# Mutational analysis of a minibinder designed against Paenibacillaceae RNA polymerase

The target was RNA polymerase from Paenibacillaceae, possibly a single domain of it.

Target sequence: MKDLDLHPWLIRMSQGEEEAFQVVYEATRDHAYRFISYLAPRQQDAGDIMSEVYLELYRSVHTYDPQQNFGAWFSGLMIRQVRNWKRREWRLFRITEKLKLSTGRSADPAAERPFTALDDQLELLPLLQTLPLKLKEVIVLRYYQDCPLTEIAVLLEVPLGTVKSRHHHALKQLRRRFAEQGMEKEGDGFVY

Starting binder sequence: GSSKIVVSYKPSIVTFTTDENGNRTLRIDFKQKDKNGEIIRGTVIFRMKPDGTLTSEGPPEEEIDRSILFNIRILKFNAFPELRKLR

Backbone model:
């Protein structure tokens, strides 16, 4: 996806051509769905977030500089939409709480995670759900998007040292989870 | 001495070994679907010498499903922290 030869179509899309938008959608939709699925609070939200992503792409494509790497720019757009979705879900929860009926509200939606409803290709997803979003963003950008840490810092608008720290902490947490899931001899140490 | 750690993390089996000379091997056995929907097996092997030289064996990355490649990359960098500091 990030190596897609879309530049002519991106230029035409920035000029308002609907045909070009459809080409870009078809070329990016599978990658976008997986990217969003790794970051979304619940797997069932991925489709709705994806709709918001492409609506925002249509609205904001004129701000895209075609000399910039589209994959990185689009990743930033997707992350902003995931973040917006999470804030919106929290607001809706507070409104529902105020309008709450006498039935048990918190036991229904929050008690069940839409987990592993995906195919086998997203088996890392359970481990990623243990990470705060800021750490998940770095892992997904670095290893799914194959984005260097220096570019991640620009994309997330944080200092490189912050990205390096988040990267380190995320891998440490993932290593601990790997050790818990089936290593008989491995303690908390590093194997040479 | 040698050591061996085997972790079964669906859909992969991950084996990490260190031989008596300090050579480390990370082996990842995985399953994926081909273009016809049939389940096929793949193996990626990373070998690191004590001097930090890394070699790899396996199918080209473009033939590996993106989600599996994501797992392989995380496992590789967790197993060989030398790669995070290299250049």
């Amino acid at each position: 996806m990030k190596d897609l030869d879309l530049h002519p179509w991106l230029i035409r899309m920035s000029q308002g051509e609907e045909e070009a938008f459809q080409v870009v959608y078809e070329a990016t939709r599978d990658h976008a769905y997986r990217f969003i699925s790794y970051l979304a609070p619940r797997q069932q939200d991925a489709g709705d977030i994806m709709s918001e992503v492409y609506l925002e792409l249509y609205r904001s494509v004129h701000t895209y500089d075609p000399q910039q790497n589209f994959g990185a720019w689009f990743s930033g757009l997707m992350i902003r939409q995931v973040r917006n979705w999470k804030r919106r879900e929290w607001r809706l929860f507070r409104i529902t709480e105020k309008l709450k009926l006498s039935t048990g509200r918190s036991a229904d939606p929050a008690a069940e995670r839409p987990f592993t409803a995906l195919d086998d290709q997203l088996e890392l997803l359970p481990l990623l759900q243990t990470l705060p979003l800021k750490l998940k963003e770095v892992i997904v950008l670095r290893y799914y998007q194959d984005c260097p840490l220096t570019e991640i810092a620009v994309l997330l608008e944080v200092p490189l040292g912050t990205v390096k720290s988040r990267h380190h902490h995320a891998l440490k947490q993932l290593r601990r989870r790997f050790a818990e899931q089936g290593m008989e001899k491995e303690g908390d140490g590093f194997v040479y | 001495g040698s050591s061996k750690i085997v972790v079964s993390y669906k859909p992969s089996i991950v084996t990490f070994t260190t031989d008596e000379n300090g050579n480390r091997t990370l082996r990842i056995d995985f399953k994926q679907k081909d273009k016809n929907g049939e389940i096929i097996r793949g193996t990626v092997i990373f070998r690191m010498k004590p001097d930090g030289t890394l070699t790899s064996e396996g199918p080209p990355e473009e033939e590996i499903d993106r989600s599996i490649l994501f797992n392989i990359r995380i496992l590789k960098f967790n197993a060989f922290p030398e790669l995070r500091k290299l250049r």

Binding was never measured, and all structures and outcomes described here are computational predictions.

Trial 1. Ile74Leu+Arg87Gln improved predicted binding relative to the starting design. In the binder's first helix, Ile74 had rested against target Leu124, Tyr143 and Phe178. Leucine kept the first two partners and exchanged Phe178 for Ile139 and Leu174, which suggested a good fit to this hydrophobic patch. At the binder's C-terminus, Arg87 had lacked a stable partner, whereas glutamine hydrogen-bonded to target Arg142 and touched His167. The binder also shifted on the target. Neither mutation could be credited alone, and the double mutant became the current lead.

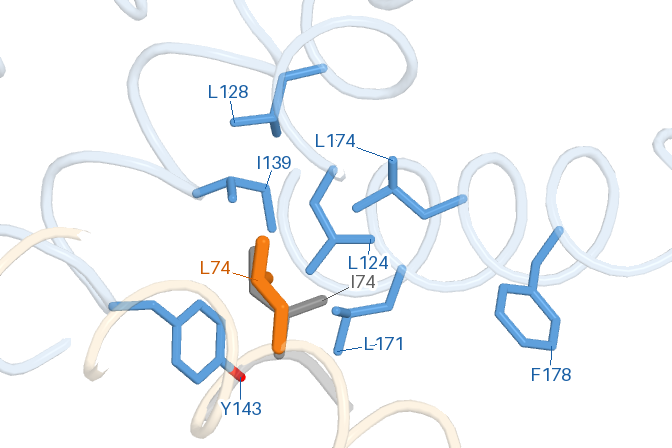
Ile74Leu near target Leu124, Ile139, Tyr143, Leu174 and Phe178, with the old side chain in gray, the new one in orange and target residues in blue. In every panel, a dashed line is a polar contact in that particular model; some don't hold up in repeat predictions, and the text doesn't count them.

Trial 2. With Tyr9Trp, the binder was predicted to hold the target about as well as before. Tyr9, in a binder loop, had lain against target Glu123, Leu124 and Leu127, while the larger indole met Leu127 and Phe178. The binder moved, and its Gln87 lost the hydrogen bond to target Arg142. Gains and losses may have cancelled, and the mutation was not kept.

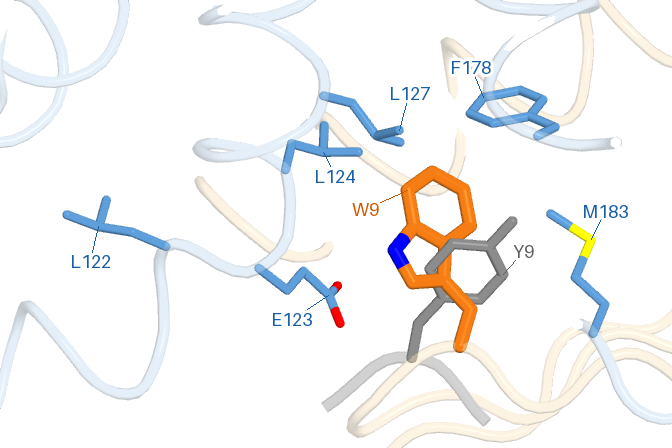
Tyr9Trp with target Glu123, Leu124, Leu127 and Phe178.

Trial 3. For Ser67Leu+Arg73Tyr, the computed verdict was a large loss. In the first helix, binder Ser67 had hydrogen-bonded to target Tyr38, and binder Arg73 had formed a salt bridge with target Asp146 and a hydrogen bond to the Tyr143 backbone. The mutant could not be placed reliably on the target, so its contacts were unknown. Removing both polar anchors was a plausible cause, since a leucine side chain cannot hydrogen-bond and tyrosine has no positive charge. Both mutations were discarded.

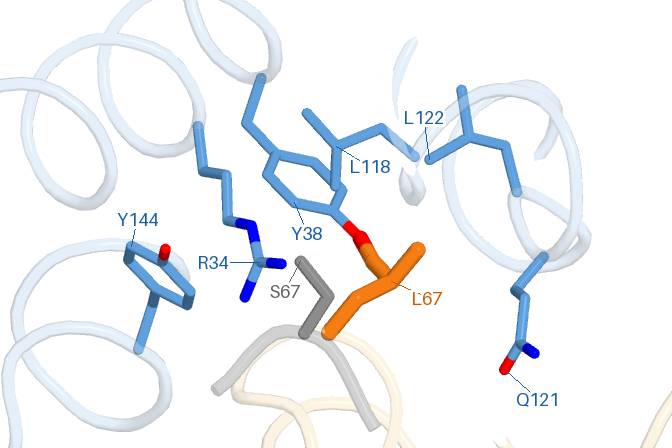
Ser67Leu with target Arg34, Tyr38, Gln121 and Tyr144.

Trial 4. In the modelled complex, Arg66Leu was an affinity-reducing change. Arg66, in the binder's first helix, had leaned on target Tyr144 and hydrogen-bonded to its backbone. Leucine preserved the nonpolar contact but had no side-chain donor. The missing bond probably mattered in this binding orientation, where nothing replaced it, and the current lead was retained.

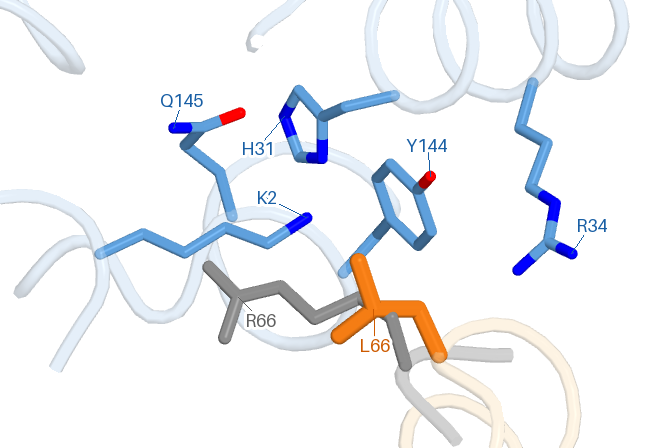
Arg66Leu with target Arg34, Tyr144 and Gln145.

Trial 5. The Arg73Thr mutant was expected to bind less avidly than the current lead. Threonine still touched target Tyr143, but the hydrogen bond to that residue's backbone and the salt bridge with target Asp146 both disappeared. This helix position appeared to need the reach and charge of arginine, which was kept.

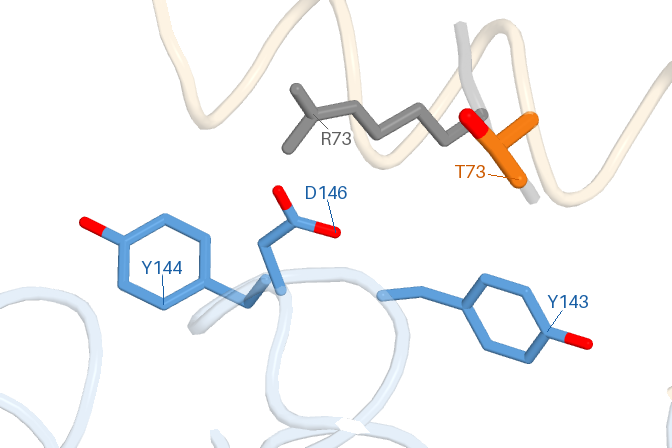
Arg73Thr with target Tyr143, Tyr144 and Asp146.

Trial 6. Arg66Lys left predicted binding essentially unchanged. Lysine reproduced both the packing against target Tyr144 and the hydrogen bond to its backbone. Taken with the leucine result, this suggested that either long, positively charged donor could serve in this orientation. The mutation offered no advantage and was not carried forward.

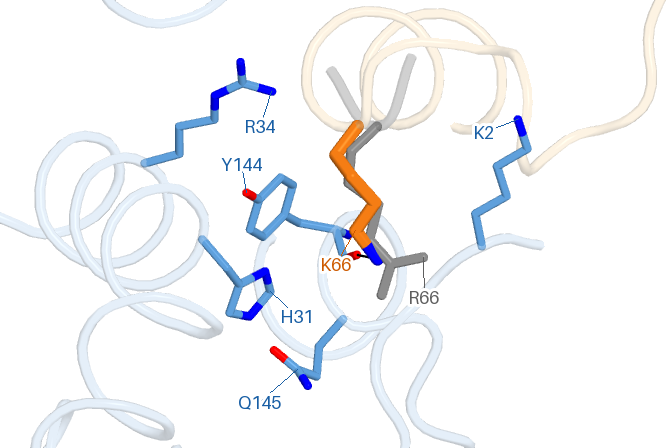
Arg66Lys with target Arg34, Tyr144 and Gln145.

Trial 7. With Pro11Asn+Arg66Pro, the binder was predicted to grip the target more tightly. Binder loop residue Pro11 had made no lasting contact, whereas asparagine hydrogen-bonded to the backbone of target Asp120 and engaged Glu123 through both its side chain and its backbone. Binder Pro66 gave up the interactions with target Tyr144 and settled against Arg34. The binder repositioned, and its Lys10 gained a salt bridge with target Asp120. The new loop network may have outweighed the bond lost at position 66, although neither mutation was tested alone. Both entered the current lead.

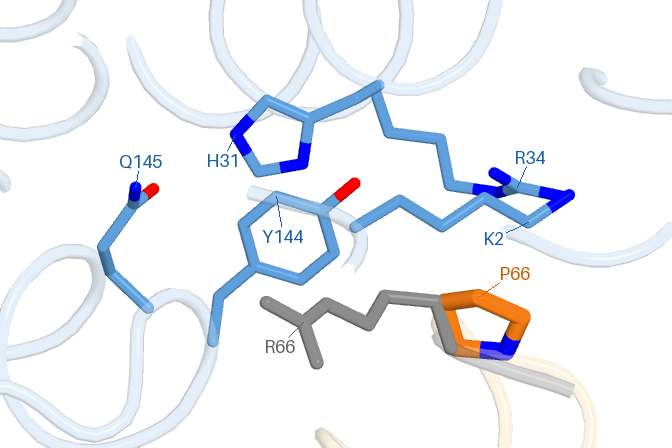
Arg66Pro with target His31, Arg34 and Tyr144.

Trial 8. Phe70Leu produced a large predicted loss. From the binder's first helix, Phe70 had nestled among target Tyr38, Leu128, Ile139, Val140, Tyr143 and Tyr144. No dependable binding geometry emerged for the mutant. Leucine is also hydrophobic, but it is smaller and lacks a flat ring, so it presumably could not fill this tyrosine-rich pocket. Phenylalanine was retained.

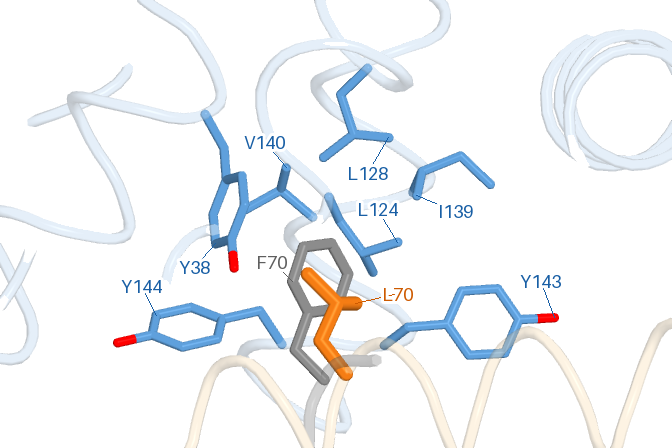
Phe70Leu with target Tyr38, Leu128, Ile139, Val140, Tyr143 and Tyr144.

Trial 9. Arg84Glu was an affinity-enhancing change in the modelled complex. Arg84, in the binder's second helix, had touched target Leu171 while holding its positive charge close to target Arg175. Glutamate kept the Leu171 contact, formed a salt bridge with Arg175 and hydrogen-bonded to target His168. Turning a likely repulsion into an attraction was the simplest explanation, and the mutation joined the current lead.

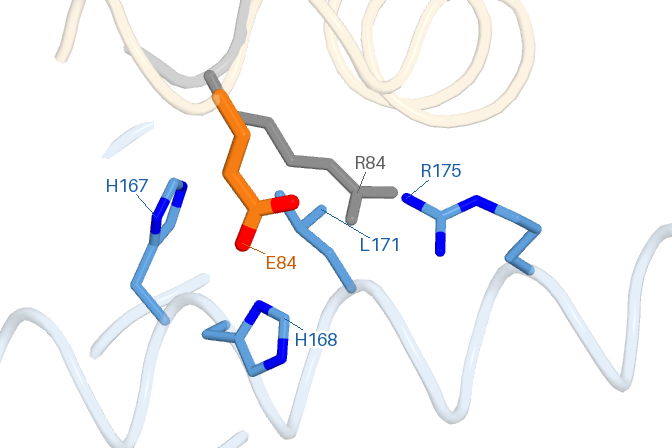
Arg84Glu with target His168, Leu171 and Arg175.

Trial 10. The Asn71Met+Phe77Tyr mutant was expected to bind much as the current lead did. In the binder's first helix, Met71 kept the asparagine's contact with target Leu124 and added Glu123. Tyr77 stayed against target Tyr143, lost the phenylalanine's contact with Leu171 and hydrogen-bonded through its backbone to Arg175. Elsewhere, target Leu124 touched binder Phe70 in place of Tyr9, and binder Gln87 traded packing against target Leu149 for a hydrogen bond to Tyr143. These exchanges seemed to balance, and neither mutation was kept.

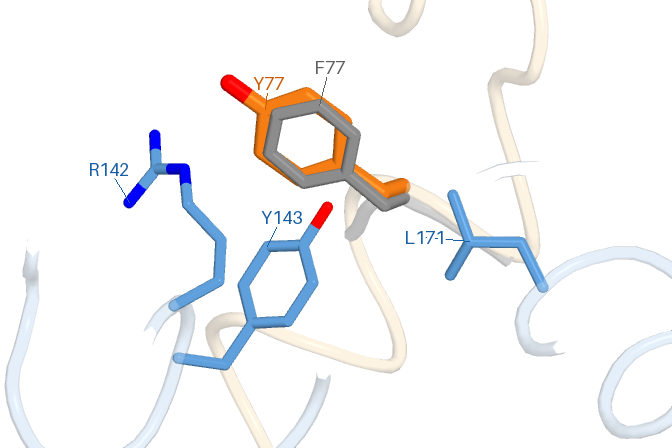
Phe77Tyr with target Arg142, Tyr143 and Leu171.

Trial 11. Leu74Phe+Gln87Glu weakened predicted binding relative to the current lead. Phe74 retained target Leu124 and Leu174 and reached Leu171, but lost Ile139 and Tyr143. Glu87 replaced the hydrogen bond to target Arg142 with a salt bridge and no longer touched His167. Target Leu124 again switched from binder Tyr9 to Phe70. The ring may have been too bulky for the space that leucine occupied, but the two effects could not be separated. Both mutations were dropped.

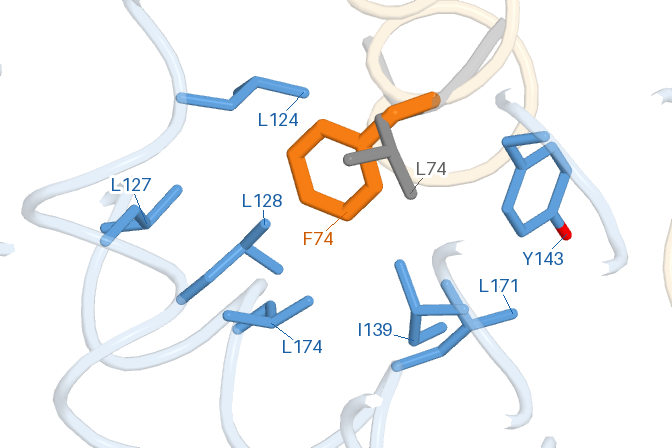
Leu74Phe with target Leu124, Ile139, Tyr143, Leu171 and Leu174.

Trial 12. With Ser8Lys, the binder was predicted to bind about as before. Neither side chain at this position in the binder's first strand engaged the target consistently, which probably explained the tolerance. Neighbouring binder Tyr9 lost its contact with target Leu124 at no evident cost. Serine was retained.

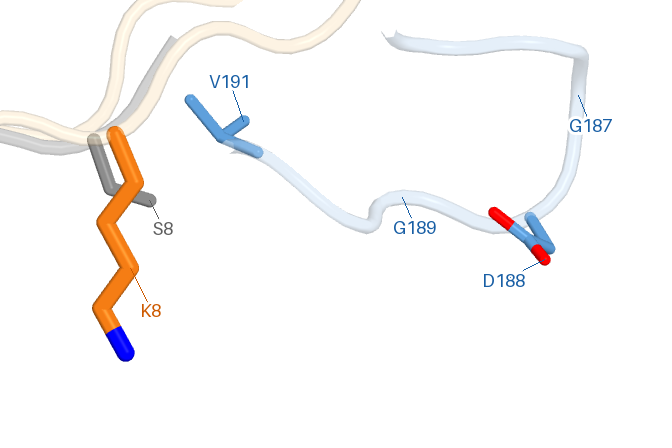
Ser8Lys with target Gly187, Asp188, Gly189 and Val191.

Trial 13. For Asn78Val, the computed verdict was a gain. Asn78, in the binder's first helix, had lain against target Arg175 and Phe178. Valine kept both, added Leu174 and hydrogen-bonded to Arg175 through its backbone, while binder Val7 and Val14 also closed on Phe178. A nonpolar side chain apparently suited this largely hydrophobic surface better than an amide. The gain came despite three lost interactions: binder Asp65 with target Arg34, binder Ser67 with target Tyr38, and binder Phe70 with target Val140. The variant became the current lead.

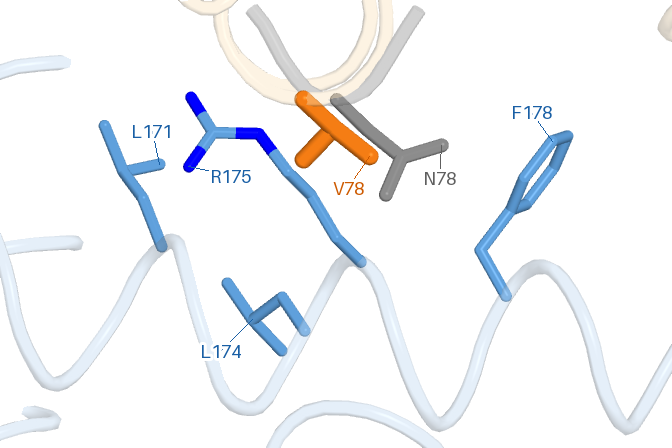
Asn78Val with target Leu174, Arg175 and Phe178.

Trial 14. In the modelled complex, Tyr9Pro+Asp65Ile reduced affinity. Binder Tyr9 had contacted target Glu123 and Leu124 and hydrogen-bonded to Gln181, but proline kept only Glu123. Nearby, binder Asn11 and Ser12 lost backbone-mediated bonds to target Asp120 and Glu123, respectively. Binder loop position 65 only grazed the target with either side chain, and contacts regained by binder Phe70 and Arg73 did not compensate. Proline may have distorted its loop, although its effect was not isolated. Neither mutation was adopted.

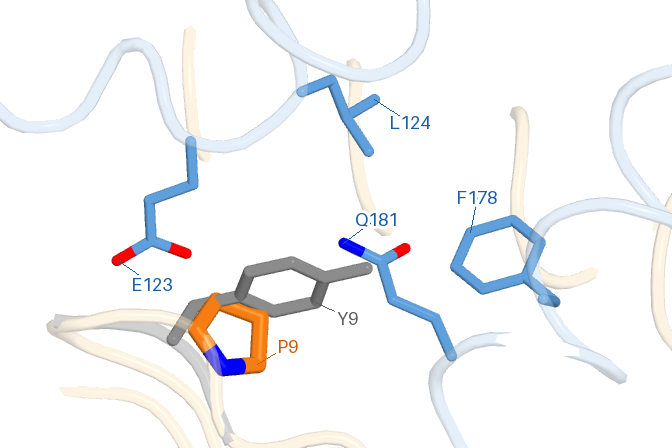
Tyr9Pro with target Glu123, Leu124, Phe178 and Gln181.

Trial 15. The Lys4Gly+Lys10His mutant was expected to bind about as avidly as the current lead. Position 4, in the binder's first strand, remained at the fringe of the interface. In the loop, His10 gave up the lysine's salt bridge with target Asp120 and hydrogen-bonded through its backbone to target Glu123. One polar interaction may have substituted for the other, and the current lead stood.

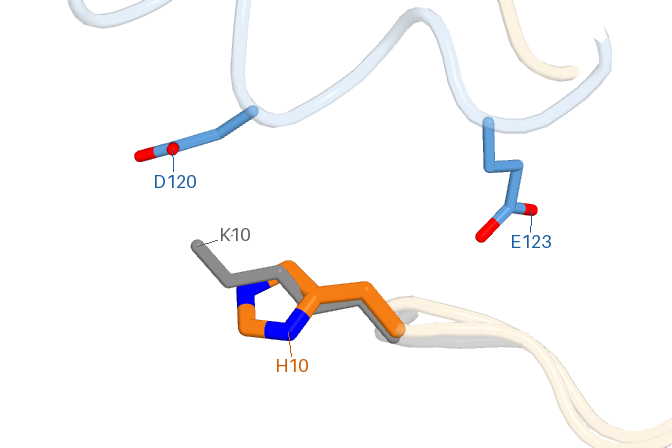
Lys10His with target Asp120 and Glu123.

Trial 16. Phe77Tyr alone left predicted binding about the same. Both rings lay against target Tyr143 and Leu171, and the backbone hydrogen bond to target Arg175 persisted, so the hydroxyl appeared to add little. Surrounding contacts rearranged: binder Ile5 reached target Phe178, for example, while binder Lys10 lost its salt bridge with target Asp120. The mutation was not kept.

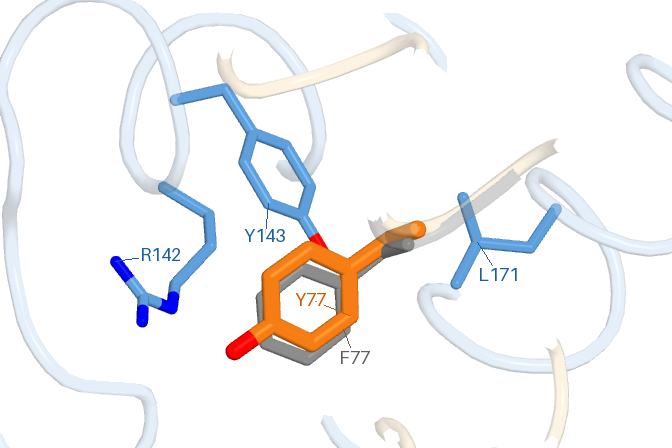
Phe77Tyr beside target Arg142, Tyr143 and Leu171.

The best design overall was that of trial 13, which carried Pro11Asn+Arg66Pro+Ile74Leu+Asn78Val+Arg84Glu+Arg87Gln. It was predicted to bind far better than the starting design, and its interface was modelled with confidence.

Final binder sequence: GSSKIVVSYKNSIVTFTTDENGNRTLRIDFKQKDKNGEIIRGTVIFRMKPDGTLTSEGPPEEEIDPSILFNIRLLKFVAFPELEKLQ

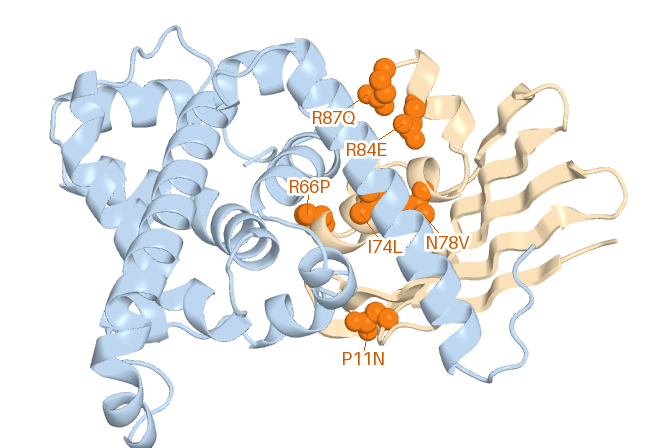
The final complex, with the target in pale blue, the binder in pale orange and side chains that differ from the start as orange spheres.

The predictions favored a hydrophobic face on the binder's first helix, with side chains matched to each site. Phe70 supplied an aromatic ring among target Tyr38, Tyr143 and Tyr144, while aliphatic Leu74 and Val78 covered target Leu124, Ile139, Leu174 and Phe178. Binder position 77 accepted phenylalanine or tyrosine.

Around this core, the predictions favored complementary charges, with binder Arg73 opposite target Asp146 and binder Glu84 opposite target Arg175. Neutral amides at binder positions 11 and 87, each introduced alongside another mutation, hydrogen-bonded to the target's Asp120–Glu123 segment and to Arg142, respectively. Binder position 66 preferred arginine or lysine to leucine while it faced target Tyr144, but accepted proline together with Asn11 in a shifted orientation.

The changes most strongly disfavored in the binder were leucine at position 70 and the pair Ser67Leu+Arg73Tyr. The predictions also argued against a short, neutral residue at position 73, a positive charge at position 84, and the pairs Leu74Phe+Gln87Glu and Tyr9Pro+Asp65Ile.